A tyrosine on one strand of the Glyoxalase-like domain-containing protein from the Terrabacteria group distinguished the site studied here, meeting both CDR1 and CDR3 of the starting nanobody. All structures were modeled, and their consequences for binding are estimates that no experiment has checked.

Target sequence: MATEIQISFDANDPPKLAGFWAQALGYVQQPPPPGFATWEEFAVKNNIPFDSVDDYAAIIDPDGRGPRFLFQRVPEGKTAKNRVHLDIRPGLDAVARLVSLGATRVREHNDQTGHWVVMLDPEGNEFCVS

Starting nanobody: EVQLVESGGGLVQPGGSLRLSCAASGRTFSIDIMGWYRQAPGKGRELVAGIKARTGKTGYADSVKGRFTISRDNAKNTLYLQMNSLRPEDTAVYYCAFYDLLFALLGIKDFSYWGQGTLVTVSS

The predicted pose of the binder on its target:
Amino acid sequence: MATEIQISFDANDPPKLAGFWAQALGYVQQPPPPGFATWEEFAVKNNIPFDSVDDYAAIIDPDGRGPRFLFQRVPEGKTAKNRVHLDIRPGLDAVARLVSLGATRVREHNDQTGHWVVMLDPEGNEFCVS
Amino acid sequence: EVQLVESGGGLVQPGGSLRLSCAASGRTFSIDIMGWYRQAPGKGRELVAGIKARTGKTGYADSVKGRFTISRDNAKNTLYLQMNSLRPEDTAVYYCAFYDLLFALLGIKDFSYWGQGTLVTVSS
Repeated sequence: MATEIQISFDANDPPKLAGFWAQALGYVQQPPPPGFATWEEFAVKNNIPFDSVDDYAAIIDPDGRGPRFLFQRVPEGKTAKNRVHLDIRPGLDAVARLVSLGATRVREHNDQTGHWVVMLDPEGNEFCVS
Repeated sequence: EVQLVESGGGLVQPGGSLRLSCAASGRTFSIDIMGWYRQAPGKGRELVAGIKARTGKTGYADSVKGRFTISRDNAKNTLYLQMNSLRPEDTAVYYCAFYDLLFALLGIKDFSYWGQGTLVTVSS
């Protein structure tokens, strides 16, 4: 039995980055616990100080098959190439849609080893599309 | 598990000062927000002061702004509340609380940790 994983991102704007990846992957925003309509209502009921509900965002696979993604606020920006990145497989016809959602197309690779497009998410994290 | 123990309460005259301490033990590395709360007799618990772990941002209830200061000592794993210019309406049991917002997001019921409280009485 394989170990389950969660994917975690450091983000300058967790709700915005989570929104991009949710649309890119067909994921949905994780709802608050049962009994609350919003995360704001949850925070008030539990006496959580500050307007801190958007320091985190999480997205989940509605079918329960893929891992949860967690996004957490950090003050620093990205300064170097990521050494780990996602490879997603929505089909290459998705590249235009991903650009319209806020991704940047970097380059295309097409030879005997494979065919994929390197992209950046809205916060500059590298990922590949095939 | 996080355990919190408050100390420093007592009886003080109006205009006096007290410093409350909240000693934390256990796994505190995931704590996002720390705060001081108080509860006067017959009233609900209210936020007095808070501090965010990641940014150090502080916030205060209007009733204590300029008189109370929240601070922390990461090496000692201790949260403080310096209370100056105390007034009779500051009389309450004071509690510290630590929040793990990731636990709240994950649906884990025990995302907040509370101390037992320390009584502050401001009376002439």

Residues are numbered sequentially along each chain, without an antibody scheme. The target's tyrosine, Tyr56, touched the binder's Asp32, Leu101 and Leu102. Each round applied swaps to the baseline, the best design up to that point.

In round 1, I33D was predicted to be very harmful. The binder's Ile33, in CDR1, had rested against target Pro49 and Phe50, whereas the variant could not be placed reliably. A carboxylate probably suited this nonpolar loop poorly.

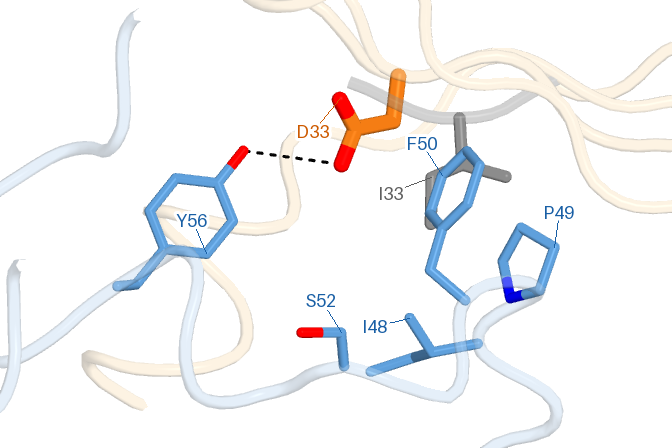
I33D is shown with the old side chain in gray, the new one in orange and target residues, including Pro49 and Phe50, in blue. Each close-up shows one of several predicted models, with close polar atoms joined by dashes; the text follows the consensus of the predictions, so the two can differ.

Round 2 combined D32E, L105H and F111L, which were expected to reduce affinity sharply. Asp32 had hydrogen-bonded to target Tyr56, Leu105 had lain against target Trp39 and Ala58, and Phe111 had covered target Phe42, Asn46 and Ile48. No dependable model of the complex emerged, and the damage could not be assigned to one swap.

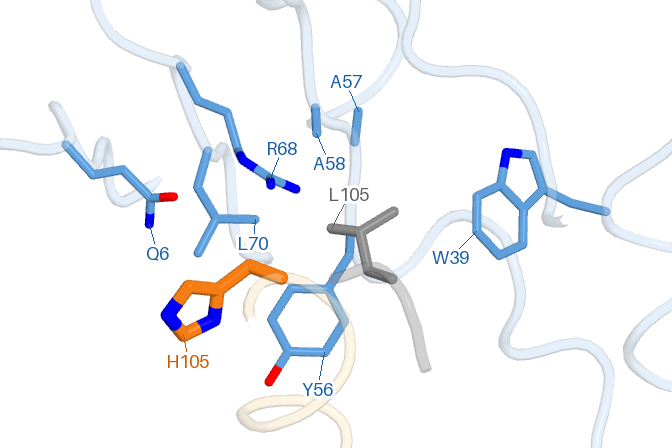
L105H is overlaid on the earlier design's pose, near target Trp39, Tyr56 and Ala58.

K57R, F103R and F111W, in round 3, were predicted to boost binding. In CDR2, Arg57 settled against target Phe50, which lysine had only grazed. In CDR3, Trp111 presented a broader ring to target Phe42, Asn46 and Ile48, while position 103 made no lasting contact before or after. Fuller packing may have helped, and all three swaps entered the baseline.

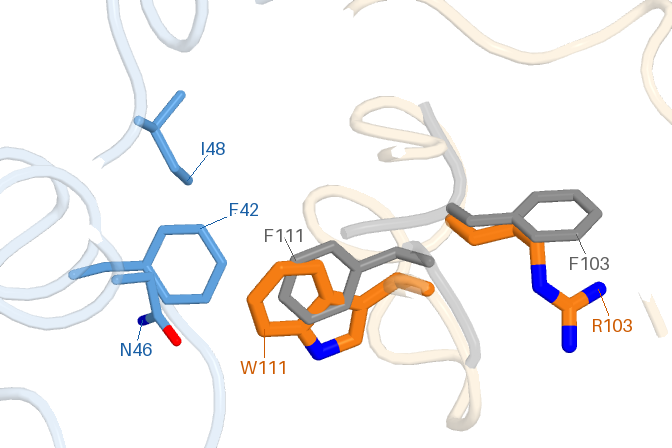
F111W and F103R appear with target Phe42, Asn46 and Ile48.

The CDR2 swaps of round 4, I51F, K52R and G59S, were computed to be strongly unfavorable. Arg52 preserved lysine's salt bridge to target Asp55 and its contact with target Phe50. Ser59 now met that ring too, and Phe51 remained marginal. These contacts did not explain the decline.

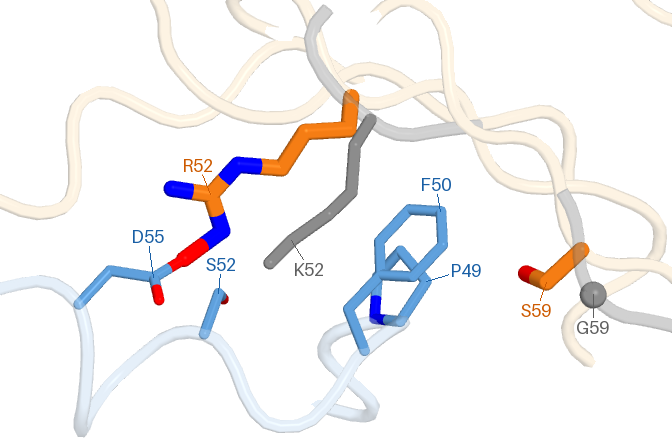
K52R and G59S are drawn beside target Phe50 and Asp55.

Round 5 introduced I33P, which was predicted to destabilize the complex. Proline still touched target Pro49 and Ser52 but missed Phe50, and the binder's Asp32 lost its hold on target Tyr56. The constrained ring may have reshaped CDR1.

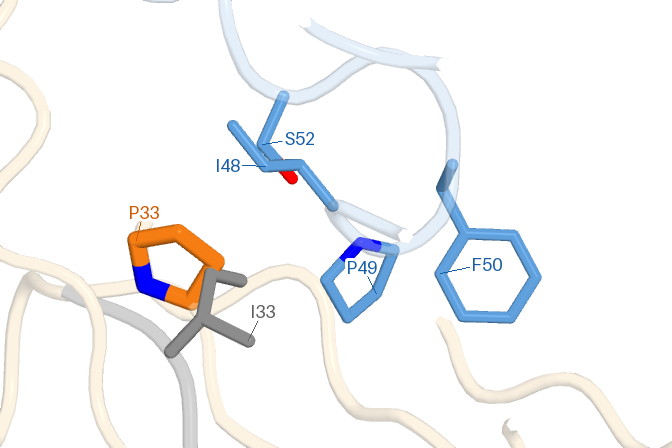
I33P is seen with target Pro49, Phe50 and Ser52.

D32E, alone in round 6, was predicted to diminish binding greatly. Glutamate retained the hydrogen bond and packing with target Tyr56, but the binder's Tyr99 lost its bond to the backbone of target Asn46. Accommodating an extra methylene may have shifted the nanobody.

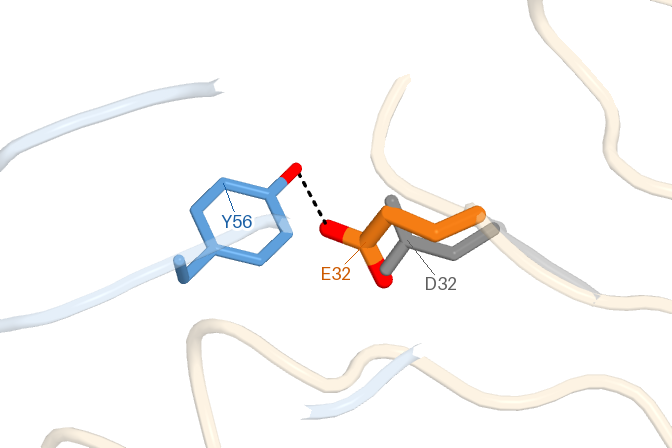
D32E is shown next to target Tyr56.

In round 7, L105V was expected to enhance affinity. The shorter CDR3 side chain gave up target Ala58 but kept Trp39, Tyr56 and Ala57. Meanwhile, the backbone of binder Leu106 gained a hydrogen bond to target Arg68, and binder Tyr99 reached target Ile48. Valine perhaps let the loop seat more closely, and it was carried forward.

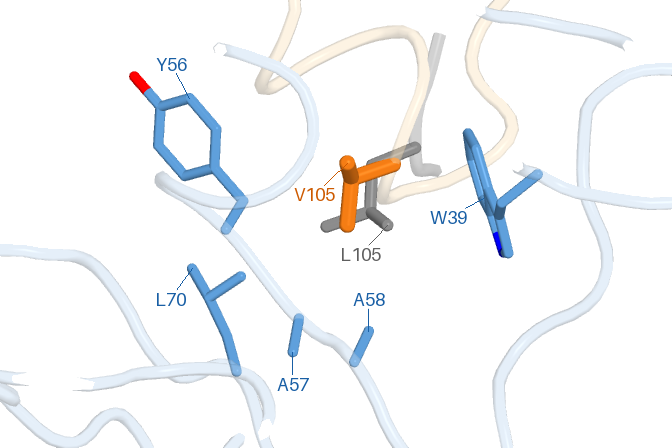
L105V appears among target Trp39, Tyr56, Ala57 and Ala58.

G50H and L106V, paired in round 8, were predicted to destabilize the complex severely. Val106 kept leucine's interactions with target Arg68. In CDR2, His50 pressed on target Pro49, while the binder's Ile33, Lys52 and Arg57 all came away from target Phe50. Bulk in place of glycine plausibly displaced that ring, although neither swap was tested alone.

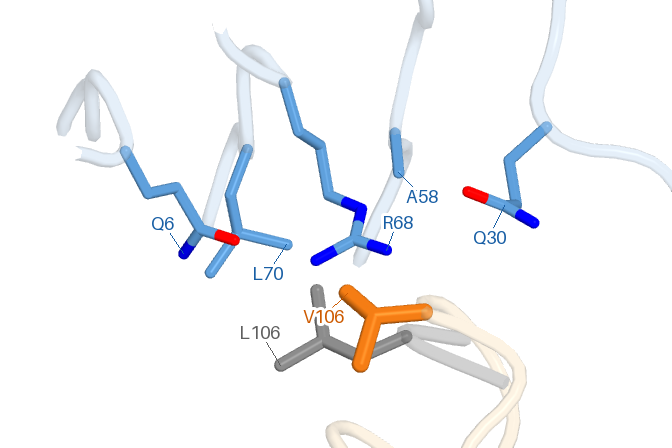
L106V is drawn with target Gln6, Arg68 and Leu70.

Round 9 brought V105I and L106Y, predicted to be harmless but of no clear benefit. Ile105 stayed on target Trp39 and Tyr56 while losing Ala57. Tyr106 exchanged the backbone bond to target Arg68 for a hydrogen bond to Gln6 and added packing against Leu70. Gains and losses apparently balanced, and the baseline stood.

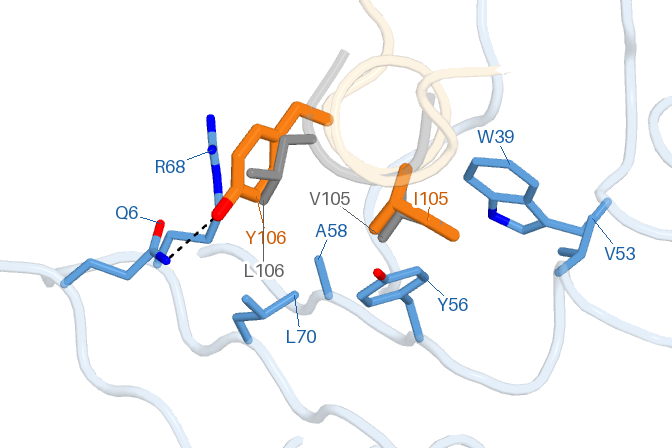
V105I and L106Y are shown with target Gln6, Trp39, Tyr56, Arg68 and Leu70.

Applied to the current baseline in round 10, I33D was computed to be unfavorable. Aspartate hydrogen-bonded to target Ser52, but abandoned Pro49 and Phe50 and lay near the like charge of Asp55. The binder's Asp32 also left target Tyr56. The new bond presumably could not offset the repulsion and lost packing.

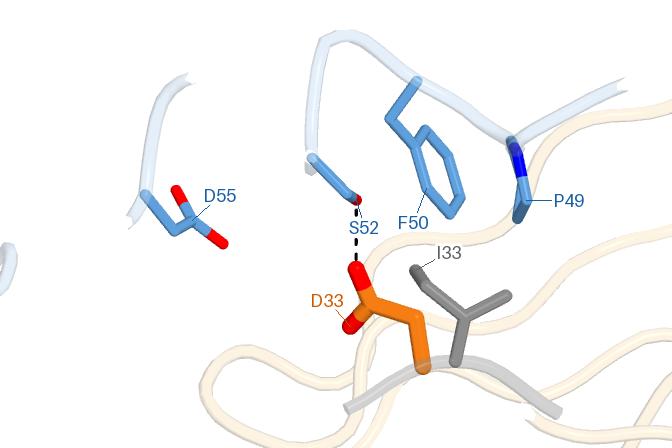
I33D appears beside target Pro49, Phe50, Ser52 and Asp55.

In round 11, Y99T, V105I and L106F were expected to reduce affinity. Tyr99 of CDR3 had bonded to the backbone of target Asn46 and leaned on Ile48, whereas threonine scarcely reached the target. Ile105 lost target Ala57, and Phe106 spread over target Gln6, Arg68 and Leu70 without the backbone bond. Because similar swaps at 105 and 106 were tolerated in round 9, losing the tyrosine seemed the likeliest cause, though it was not isolated.

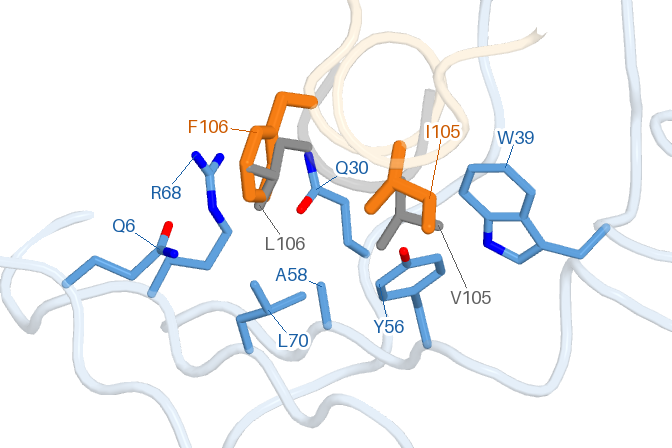
V105I and L106F are seen with target Gln6, Trp39, Tyr56, Arg68 and Leu70.

Round 12 restored starting residues through R57K, V105L and W111F, a combination predicted to diminish binding markedly. Lys57 only brushed target Phe50, and Phe111 lacked tryptophan's reach to target Pro33 and Phe36. Leu105 regained target Ala58 while the bond from binder Leu106 to target Arg68 disappeared, mirroring round 7.

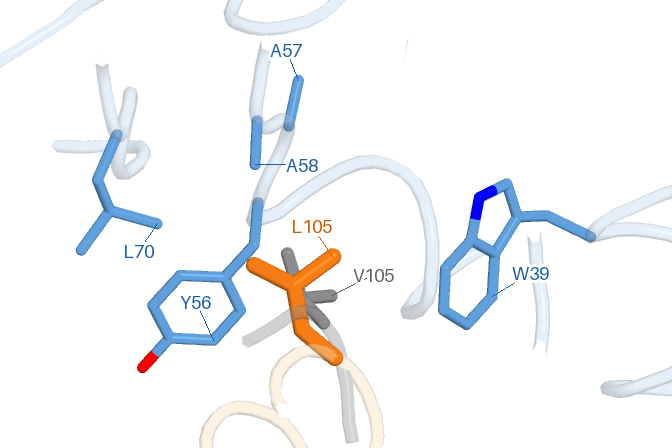
V105L is drawn among target Trp39, Tyr56, Ala57 and Ala58.

R54T and A104F, in round 13, were computed to be highly unfavorable. Arg54 of CDR2 had bonded to the backbone of target Arg73, and Ala104 of CDR3 had sat against target Phe42. The variant's position on the target was uncertain, so a lost bond and crowding by the new ring both remained conjectures.

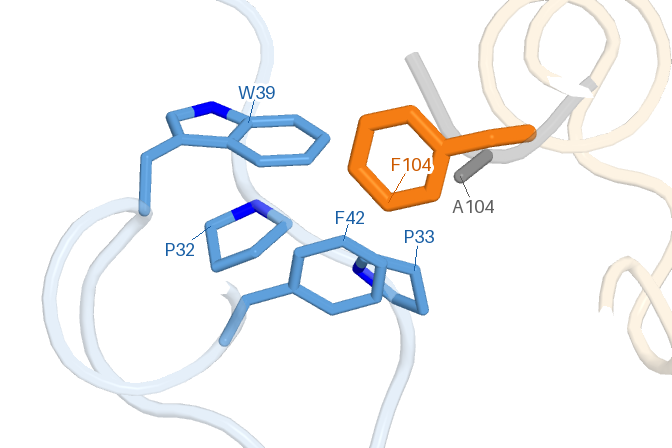
A104F is superimposed on the earlier design's pose, near target Pro33, Trp39 and Phe42.

In round 14, L101F was predicted to be very harmful. Phenylalanine met the same target residues as leucine, namely Ile48, Ser52 and Tyr56, but binder Leu106 lost its backbone bond to target Arg68. The larger, rigid side chain may have nudged CDR3 out of position.

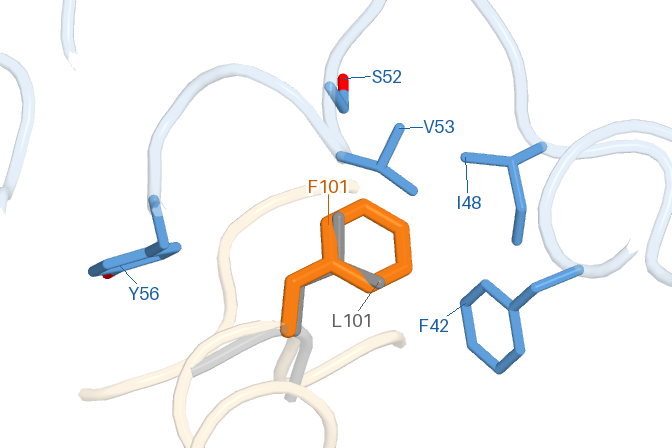
L101F is shown with target Ile48, Ser52 and Tyr56.

Round 15 joined D32W with R57Y and was expected to reduce affinity substantially. The replaced residues had engaged target Tyr56 and Phe50, respectively, and no trustworthy arrangement was found for the variant. Together with round 6, this suggested little tolerance for enlarging position 32, although R57Y may have contributed.

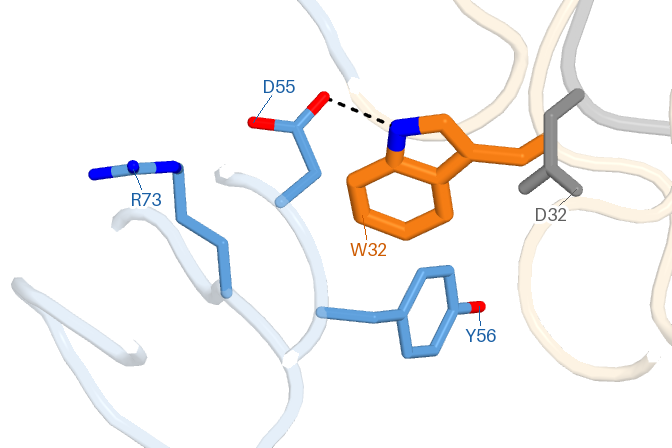
D32W appears with target Asp55, Tyr56 and Arg73.

A104M, the swap in round 16, was predicted to destabilize the complex greatly. Methionine extended beyond alanine's partner, target Phe42, to Trp39, Ile48 and Val53. However, the binder's Tyr99 and Leu101 both lost target Ile48, and the bond from Tyr99 to target Asn46 broke. The long side chain seemingly gained its contacts at its neighbors' expense.

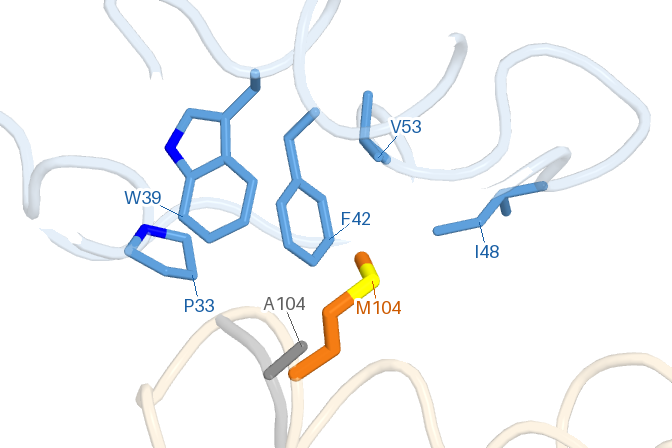
A104M is seen among target Trp39, Phe42, Ile48 and Val53.

In round 17, T58L and I108S were predicted to be helpful, and both were kept. Leu58 in CDR2 merely skimmed target Phe50, as threonine had, while Ser108 in CDR3 made glancing contact with target Pro33 where isoleucine had no steady partner. Binder Trp111 regained target Ile48, but these small changes left the improvement largely unexplained.

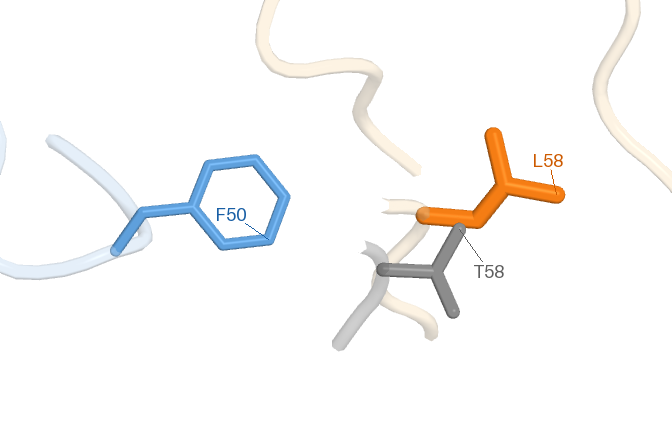
T58L is drawn beside target Phe50.

The best design overall carried K57R, T58L, F103R, L105V, I108S and F111W. It was computed to be far more favorable than the starting nanobody, and its interface was modeled with confidence.

Final nanobody: EVQLVESGGGLVQPGGSLRLSCAASGRTFSIDIMGWYRQAPGKGRELVAGIKARTGRLGYADSVKGRFTISRDNAKNTLYLQMNSLRPEDTAVYYCAFYDLLRAVLGSKDWSYWGQGTLVTVSS

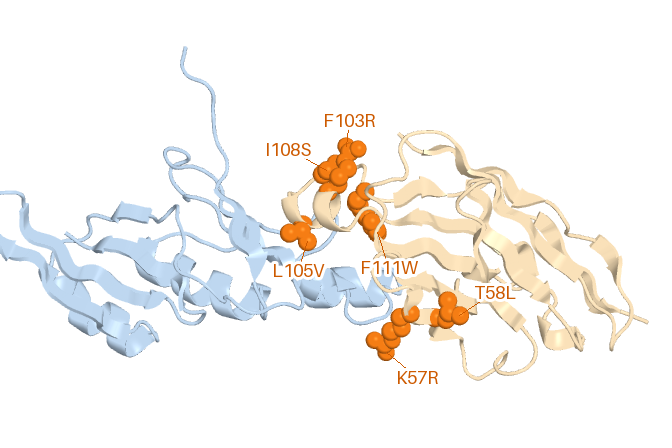
The whole final complex is shown with the target in pale blue, the binder in pale orange and the side chains that differ from the start as orange spheres.

For this target, the predictions favored compact nonpolar side chains in the middle of CDR3: Leu101 and Leu102 around target Tyr56, Ala104 against target Phe42, and Val105 against target Trp39. Large aromatics belonged on the flanks, with Tyr99 and Trp111 covering target Asn46 and Ile48. The backbone of Leu106 held target Arg68, although tyrosine was tolerated there alongside Ile105.

In the binder's other loops, the models preferred the short Asp32 on target Tyr56, the hydrophobic Ile33 on target Pro49 and Phe50, Arg57 along Phe50, and the positive Lys52 and Arg54 beside target Asp55. They argued against negative charge or proline at binder position 33, against enlarging positions 32, 101 or 104 and, less certainly, against filling position 50 or shortening position 99. An added contact was generally a poor trade when it displaced established packing or a backbone hydrogen bond.